Nanobody variants against a RelE/ParE family toxin

The binder covers a largely helical face of a type II toxin-antitoxin system RelE/ParE family toxin from Pseudomonadota. A helix bearing leucine, valine and alanine runs through the site, bordered by strand and loop residues and by charged side chains. All structures and outcomes here come from computational prediction, and none has been tested in the laboratory.

Target sequence: MTVFVTKEFARFAHKFRLSADRLLRAAAEVMDGRYDADLGGGVFKQRVAREGGGKSGGFRTIVVFRAGDHSFFVHGFAKSDKANVSAKELKALRQLANVLLGFSDVELRTAQGAGELVEVVRNDEEQDG

Starting nanobody sequence: QVQLVESGGGSVQAGGSLRLSCAASGQTDDILAVGWFRQAPGKEREGVAALIKLARFAYYADSVKGRFTVSLDNAKNTVYLQMNSLKPEDTALYYCAATEHISSKEINEREFDYWGQGTQVTVSA

The predicted pose of the binder on its target:
């Protein structure tokens, strides 16, 4: 399983210190059928706990997933900022899912090279020190 | 009803840069994606790039990969196309387009409902 984040989600994850390990666990849970909500069209809502142990005021993430292949984190928000995605947002996320799930492996690497997708890598310890 | 106005076209030498703007006005709340298209003389109009606004996710035609970047200023309802390392083959009339629906990774003009007037980009050798 390869897990990607969009560049916008990468900024969100950095801002809120969502570690690679937490994202990989959340994606694995979705693959196993464990998620907060199935929003249709390969779009799932998944919780990610706050770094530092507290679960109060955690984050909601939108994961695009197809069984047996890649996962994509494409949107995130703090529970304090909004309760859920709107119908308009869901329509947009489903359209994004259609695009992402249509990419070949070559096209995914092209999107990585362009900086639109970033692979989540476990044990990113090179400078953690 | 949505109106789109492109600006920022012009002439530049190969290797140069230009930034196009696409300002949207009217009932823009239902626009889910913005695309950039271009038409060179004697050729059919082709998709260049698209942006899914909510996620700010952009994707590109192979011919412009690594050279063009799309961005969104949501407060101004404006989408930008930053074009770097321009080549003579990038010479074309560039259009922005908007849609309430996009179904695939293909940047298909038939899915786009609203169109700007176009802005000319000319790249000299």
């Amino acid at each position: 399983m390869t897990v990607f984040v969009t560049k916008e989600f990468a900024r969100f994850a950095h801002k809120f210190r969502l570690s690679a390990d937490r994202l990989l666990r959340a994606a694995a849970e979705v693959m196993d059928g464990r998620y907060d909500a199935d929003l249709g069209g390969g779009v799932f809502k998944q919780r990610v706990a706050r770094e530092g142990g507290g679960k109060s005021g955690g984050f909601r993430t939108i994961v695009v997933f197809r069984a047996g292949d890649h996962s994509f984190f494409v949107h995130g928000f703090a529970k304090s900022d909004k309760a859920n995605v709107s119908a308009k947002e869901l329509k947009a996320l489903r359209q994004l899912a259609n695009v992402l799930l249509g990419f070949s492996d070559v096209e995914l690497r092209t999107a990585q090279g362009a900086g639109e997708l970033v692979e989540v890598v476990r044990n990113d310890e090179e400078q953690d020190g | 009803q949505v109106q789109l106005v492109e600006s920022g076209g012009g002439s530049v030498q190969a290797g140069g840069s230009l930034r196009l703007s696409c300002a949207a006005s009217g009932q823009t709340d239902d626009i889910l994606a913005v695309g950039w298209f271009r038409q060179a003389p004697g050729k059919e109009r082709e998709g260049v790039a698209a942006l899914i606004k909510l996620a700010r996710f952009a994707y590109y035609a192979d011919s412009v990969k690594g050279r063009f970047t799309v961005s969104l200023d949501n407060a101004k309802n404006t989408v930008y196309l930053q074009m770097n390392s321009l080549k003579p083959e990038d010479t074309a009339l560039y259009y922005c387009a908007a849609t309430e629906h996009i179904s695939s990774k293909e940047i298909n003009e038939r899915e786009f409902d609203y169109w700007g007037q176009g802005t000319q980009v000319t790249v000299s050798a």

Residues are numbered sequentially along each chain, without an antibody numbering scheme. All mutations are in the binder. Each variant is compared with the parent sequence, the best design up to that point.

A58G/I102V ranks about the same as the starting design, which remains the parent. Binder Gly58 in CDR2 keeps the backbone hydrogen bond to target Glu116. In CDR3, Val102 keeps the one to target Gln95 but no longer packs against it. Backbone bonds need no particular side chain, which may explain the tolerance.

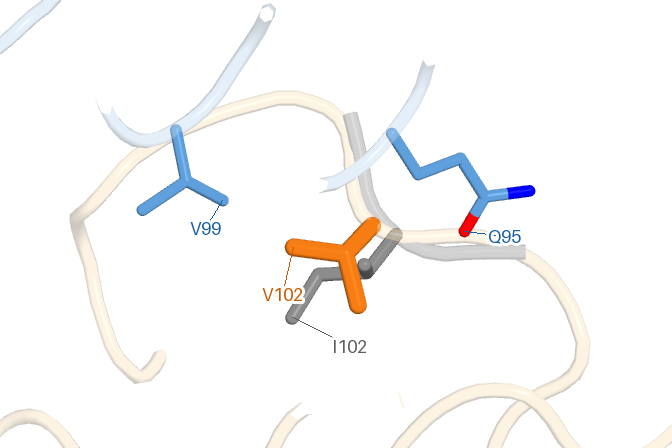
I102V beside target Gln95 and Val99, with the old side chain gray, the new one orange and target residues blue. Here and below, any dashes link polar atoms that lie close in one sampled model; a bond that most other predictions lack is treated as absent in the text.

The CDR2 variant L54T/R56Y/Y59M ranks far worse. Binder Thr54 loses the leucine's contact with target Glu89, and Met59 touches target Val99 but not Phe103, whereas Tyr59 reaches both. Binder Tyr56 adds target Lys7 to the arginine's contact with Glu8, but gives up a positive charge beside that acid. Any of these changes could contribute.

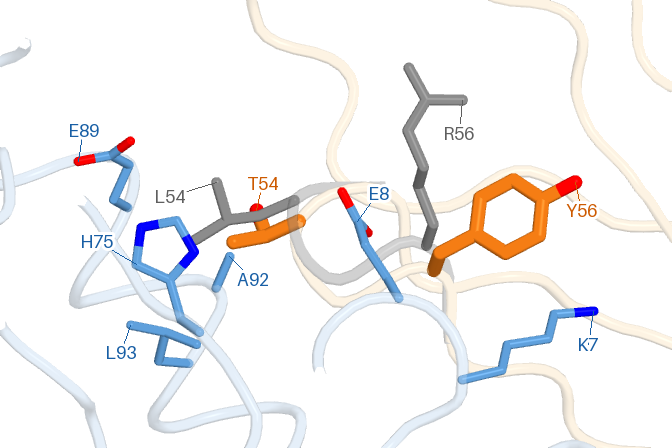
L54T and R56Y with target Lys7, Glu8, His75, Glu89, Ala92 and Leu93.

L32Y/L54S leaves the ranking essentially unchanged and is not retained. In CDR1, binder Tyr32 loses the leucine's packing on target Lys91 but hydrogen bonds to the backbone of Ala92 and Leu96. Binder Ser54 only grazes target Ala92, where leucine covers Glu89, Ala92 and Leu93. A gain at one position may offset a loss at the other.

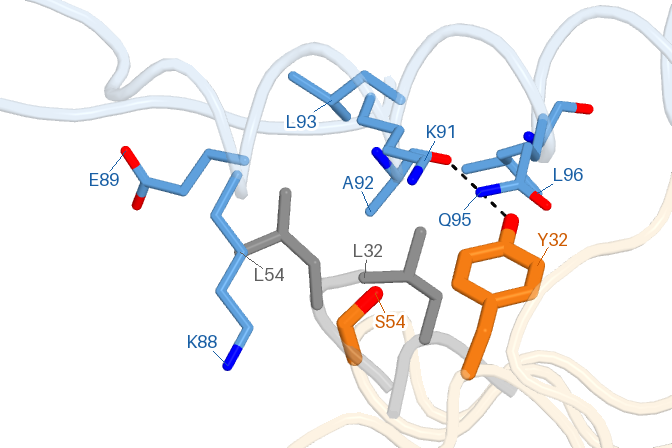
L32Y and L54S along the target helix from Lys88 to Leu96.

L54Y/A58G is predicted to bind more tightly and becomes the parent sequence. Binder Tyr54 preserves the leucine's packing and adds hydrogen bonds to target His75 and Glu89, as suits a ring with a polar tip. Binder Gly58 still bonds to target Glu116, and Arg56 gains a backbone hydrogen bond to target Lys7. The tyrosine offers a plausible explanation, although it is not tested alone.

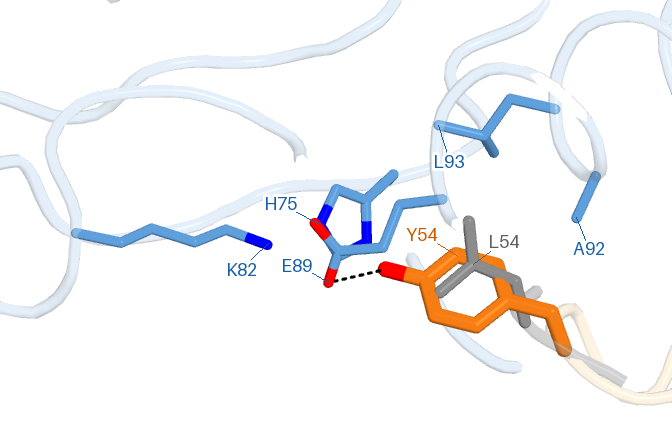
L54Y with target His75, Lys82, Glu89, Ala92 and Leu93.

With L32F/G58A/I102S, the design ranks worse. Binder Phe32 exchanges contact with target Lys91 for Gln95, and Ala58 adds packing on target Glu116. Binder Ser102 loses the backbone hydrogen bond to target Gln95, and framework Tyr60 loses a hydrogen bond to target Glu116. These lost bonds may outweigh the added packing.

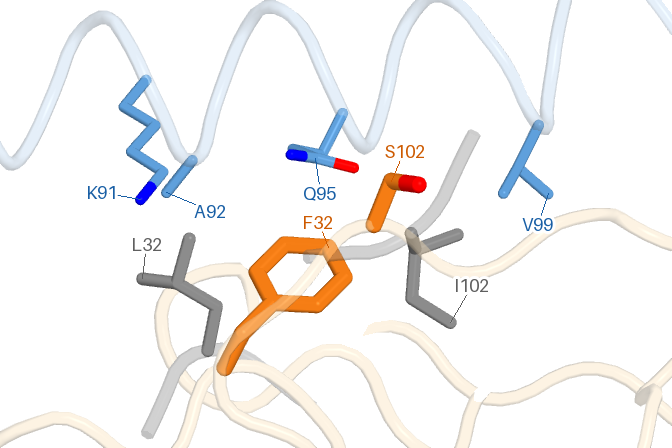
L32F and I102S with target Lys91, Ala92, Gln95 and Val99.

F57I/S104G/K105F ranks far worse and yields no reliable binding pose. In the parent, binder Phe57 in CDR2 lies against target Thr6, Leu96, Leu100, Phe103, Glu116 and Leu117, a mostly hydrophobic pocket. In CDR3, Lys105 forms a salt bridge with target Glu107, while Ser104 makes little contact. Shrinking the pocket residue and removing the charge are both plausible causes.

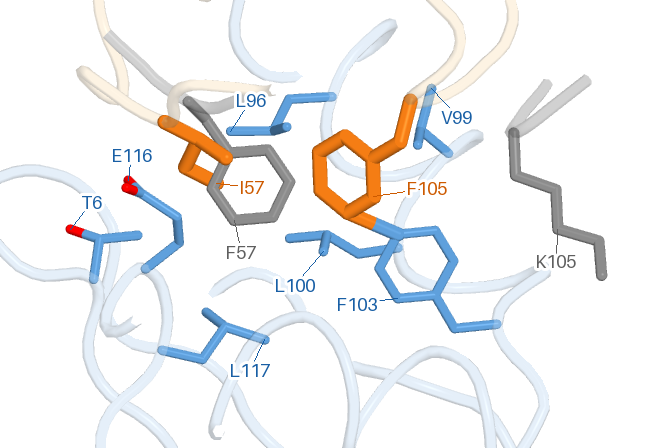
F57I and K105F with target Thr6, Leu96, Val99, Leu100, Phe103, Glu116 and Leu117.

L32Y/A55F/I102V ranks better, and all three mutations pass into the parent sequence. In CDR2, binder Ala55 hardly reaches the target, whereas Phe55 packs against target His75, Ala92, Leu93 and Leu96, apparently covering exposed nonpolar surface. Binder Tyr32 extends its packing to target Gln95, and Val102 adds a backbone hydrogen bond to target Asn98. Binder Tyr54 gives up target His75 and Leu93, which the new ring now touches. The individual contributions are not resolved.

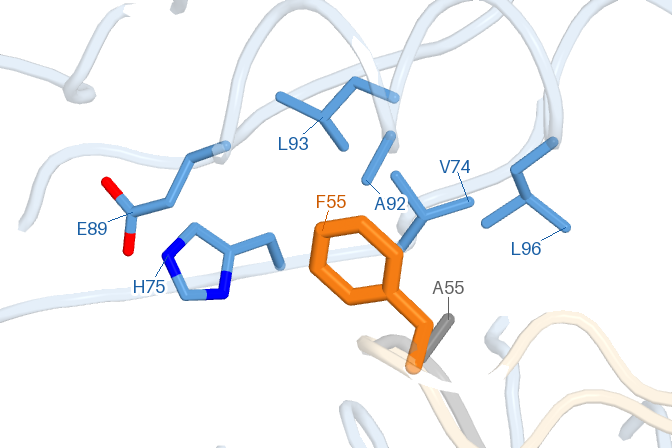
A55F with target Val74, His75, Glu89, Ala92, Leu93 and Leu96.

For G58H/E100F, the ranking is far worse and the binder cannot be placed with confidence. In the parent, binder Gly58 and the CDR3 residue Glu100 make backbone hydrogen bonds to target Glu116 and Gln95, respectively. A bulky ring at either position may prevent that close approach.

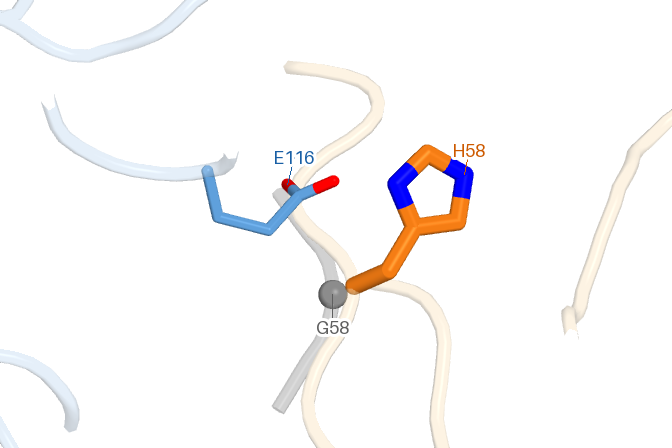
G58H beside target Glu116.

Y32L/S103T is predicted to bind more weakly. Binder Leu32 keeps target Lys91 and Gln95 but loses the tyrosine's contact with Ala92. In CDR3, Thr103, like the serine it replaces, only brushes the target. The result is consistent with a preference for tyrosine at binder position 32, though the threonine could also matter.

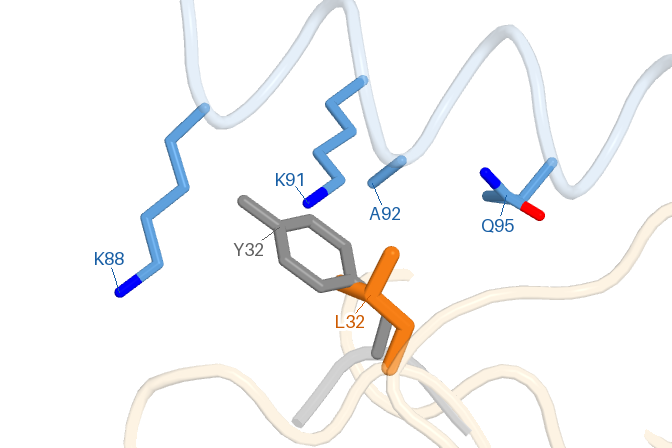
Y32L with target Lys88, Lys91, Ala92 and Gln95.

D29Q/F57D ranks far below the parent, with no dependable pose. In the parent, binder Asp29 in CDR1 makes a backbone hydrogen bond to target Lys88. Aspartate at binder position 57 would put a negative charge into the hydrophobic pocket and near target Glu116, which is likely to be costly.

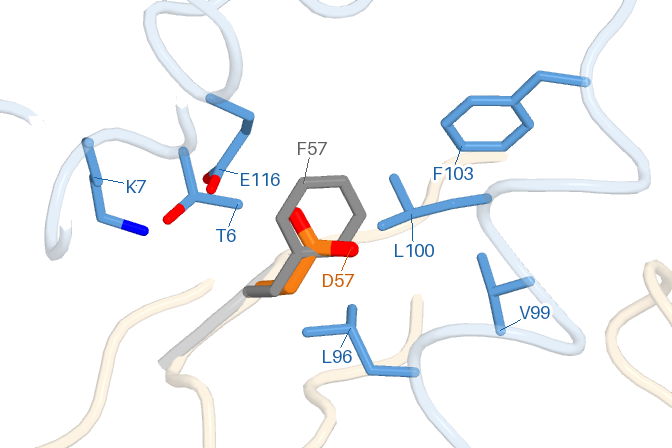
F57D, laid onto the parent's pose, with target Thr6, Lys7, Leu96, Val99, Leu100, Phe103 and Glu116.

D29L/Y54P/F55L also ranks far worse. Binder Leu29 and Pro54 make no stable target contact, so the hydrogen bonds to target Lys88 and Glu89 disappear. Binder Leu55 retains only target Leu96 from the phenylalanine's patch. Proline may also distort CDR2, compounding the loss of both aromatic rings.

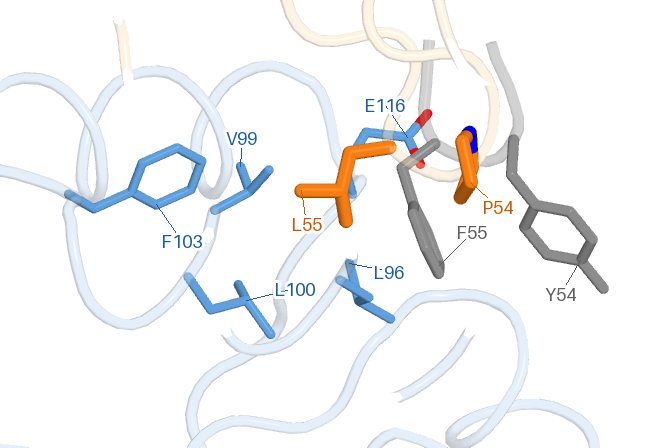
F55L and Y54P, with the parent laid onto the new pose, near target Leu96, Val99, Leu100, Phe103 and Glu116.

The aromatic exchanges F55Y/F57Y/Y59F give weaker predicted binding. Binder Tyr55 and Tyr57 touch the same target residues as the phenylalanines, but Phe59 loses target Phe103. Hydrogen bonds from binder Tyr54 to target Glu89 and from Val102 to target Asn98 also go. Placing hydroxyl groups on nonpolar surface may add a penalty even where packing is preserved.

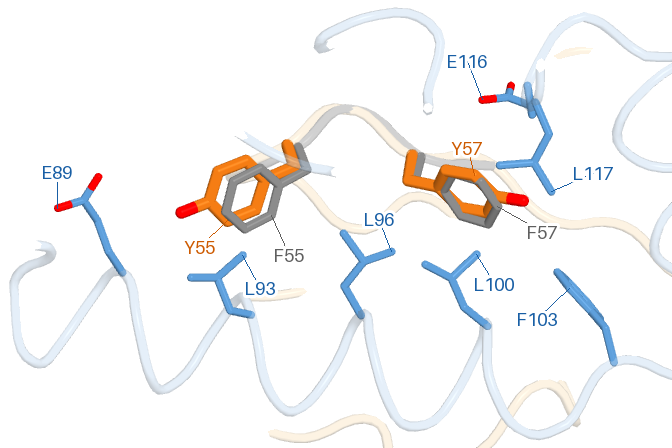
F57Y and F55Y with target Glu89, Leu93, Leu96, Leu100, Phe103, Glu116 and Leu117.

I52W/Y54R ranks far worse. In CDR2, binder Trp52 adds target Val99 to the isoleucine's contact with Leu96, but Tyr59 loses Val99, and Val102 loses its backbone bonds to target Gln95 and Asn98. Binder Arg54 packs on target Glu89 and Ala92 without the tyrosine's hydrogen bond or a salt bridge. The large tryptophan may displace its neighbors, and new bonds from binder His101 and Ser103 to the helix do not appear to compensate.

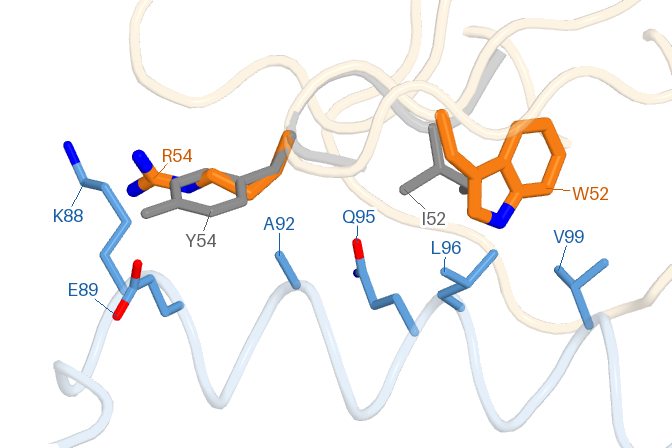
Y54R and I52W with target Lys88, Glu89, Ala92, Gln95, Leu96 and Val99.

With F57I/S103E, predicted binding is weaker. Binder Ile57 stays in the pocket but no longer reaches target Thr6 or Leu100, while Glu103, like serine, scarcely touches target Asn98. Binder Tyr54 also loses target Glu89, although Tyr32 gains hydrogen bonds to the helix backbone. Isoleucine appears hydrophobic enough for the pocket but too small to fill it.

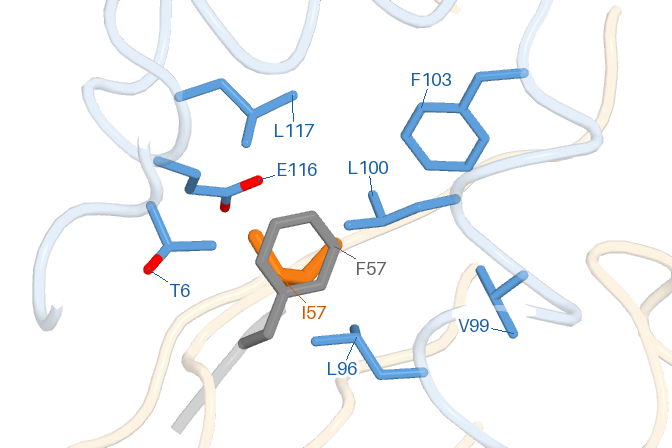
F57I with target Thr6, Leu96, Val99, Leu100, Phe103, Glu116 and Leu117.

D29N/G58V ranks level with the parent and is not carried forward. Binder Asn29 and Val58 preserve the backbone hydrogen bonds to target Lys88 and Glu116, and valine adds packing on Glu116. Neither a charge at binder position 29 nor glycine at 58 seems essential.

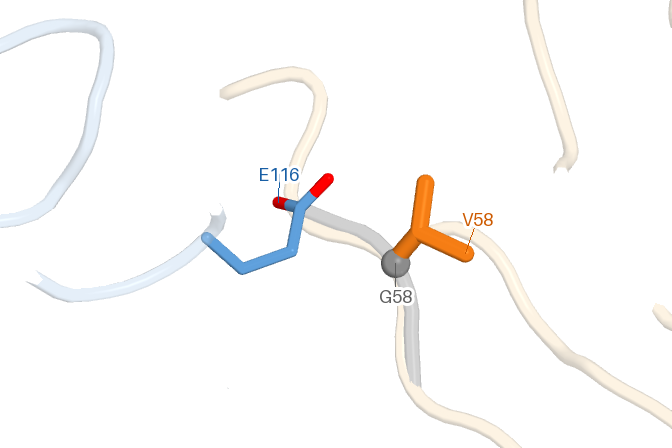
G58V beside target Glu116.

D29E/Y54L/S103P ranks far worse. Binder Glu29 keeps the bond to target Lys88, while Leu54 packs on target Glu89 and Ala92 but cannot supply the tyrosine's hydrogen bond. Binder Pro103 packs on target Gln95, and Glu100 and Val102 lose their backbone bonds to the helix. Proline may reshape CDR3 and break these links.

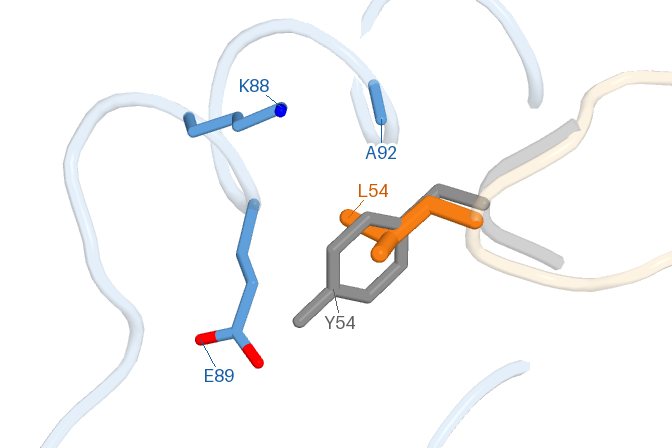
Y54L with target Lys88, Glu89 and Ala92.

Y32I/F55M/Y59R falls far below the parent in rank. Binder Ile32 touches the same target residues as tyrosine, Met55 exchanges target Ala92 for Glu89, and Arg59 loses target Phe103. Hydrogen bonds to target Lys7, Glu89 and Gln95 disappear, while binder Asp30 gains a salt bridge with target Lys88 and Glu100 bonds to target Lys91. Removing three rings probably loosens the fit, although the contacts alone do not clearly explain so large a drop.

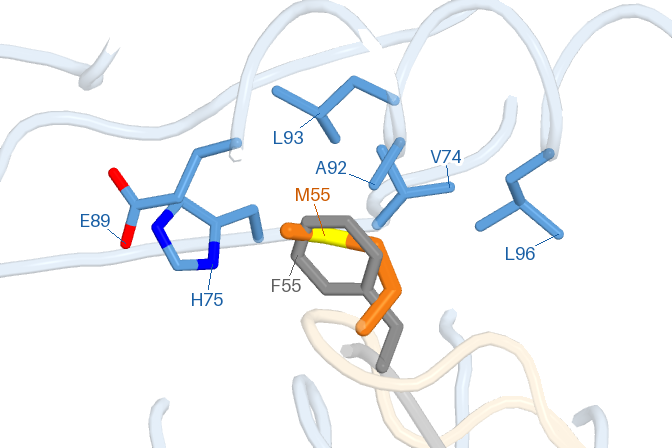
F55M with target Val74, His75, Glu89, Ala92, Leu93 and Leu96.

The best design overall carries L32Y/L54Y/A55F/A58G/I102V. It ranks far better than the starting nanobody, and its interface is predicted with confidence.

Final sequence: QVQLVESGGGSVQAGGSLRLSCAASGQTDDIYAVGWFRQAPGKEREGVAALIKYFRFGYYADSVKGRFTVSLDNAKNTVYLQMNSLKPEDTALYYCAATEHVSSKEINEREFDYWGQGTQVTVSA

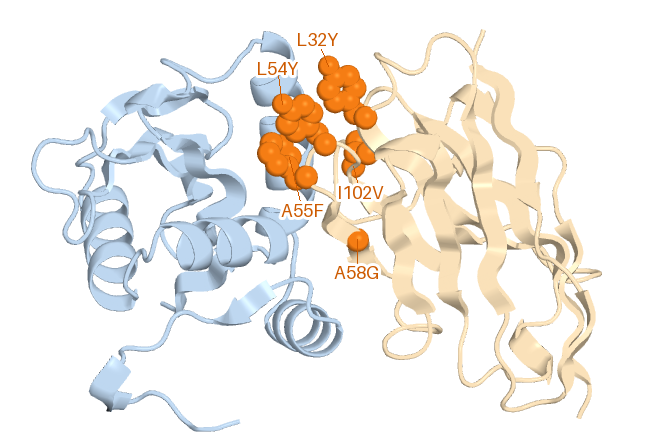
The final complex, with the target pale blue, the binder pale orange and side chains that differ from the start as orange spheres.

The predictions favor an aromatic CDR2 spread over the target's hydrophobic surface, although every comparison involves several mutations. Binder Phe57 fills the pocket around target Leu96, Leu100, Phe103 and Leu117, and Phe55 covers target His75, Ala92, Leu93 and Leu96. Tyrosine suits binder position 54, where it can bond to target Glu89, position 59 against target Val99 and Phe103, and position 32 along the helix. Binder Lys105 supplies a positive charge for target Glu107. Binder positions 29, 58, 100 and 102 act through backbone hydrogen bonds, with Asp or Asn tolerated at 29, Gly, Ala or Val at 58, and Ile or Val at 102. The models argue against smaller or more polar residues at binder positions 55 and 57, bulky rings at 52, 58 or 100, and proline at 54 or 103.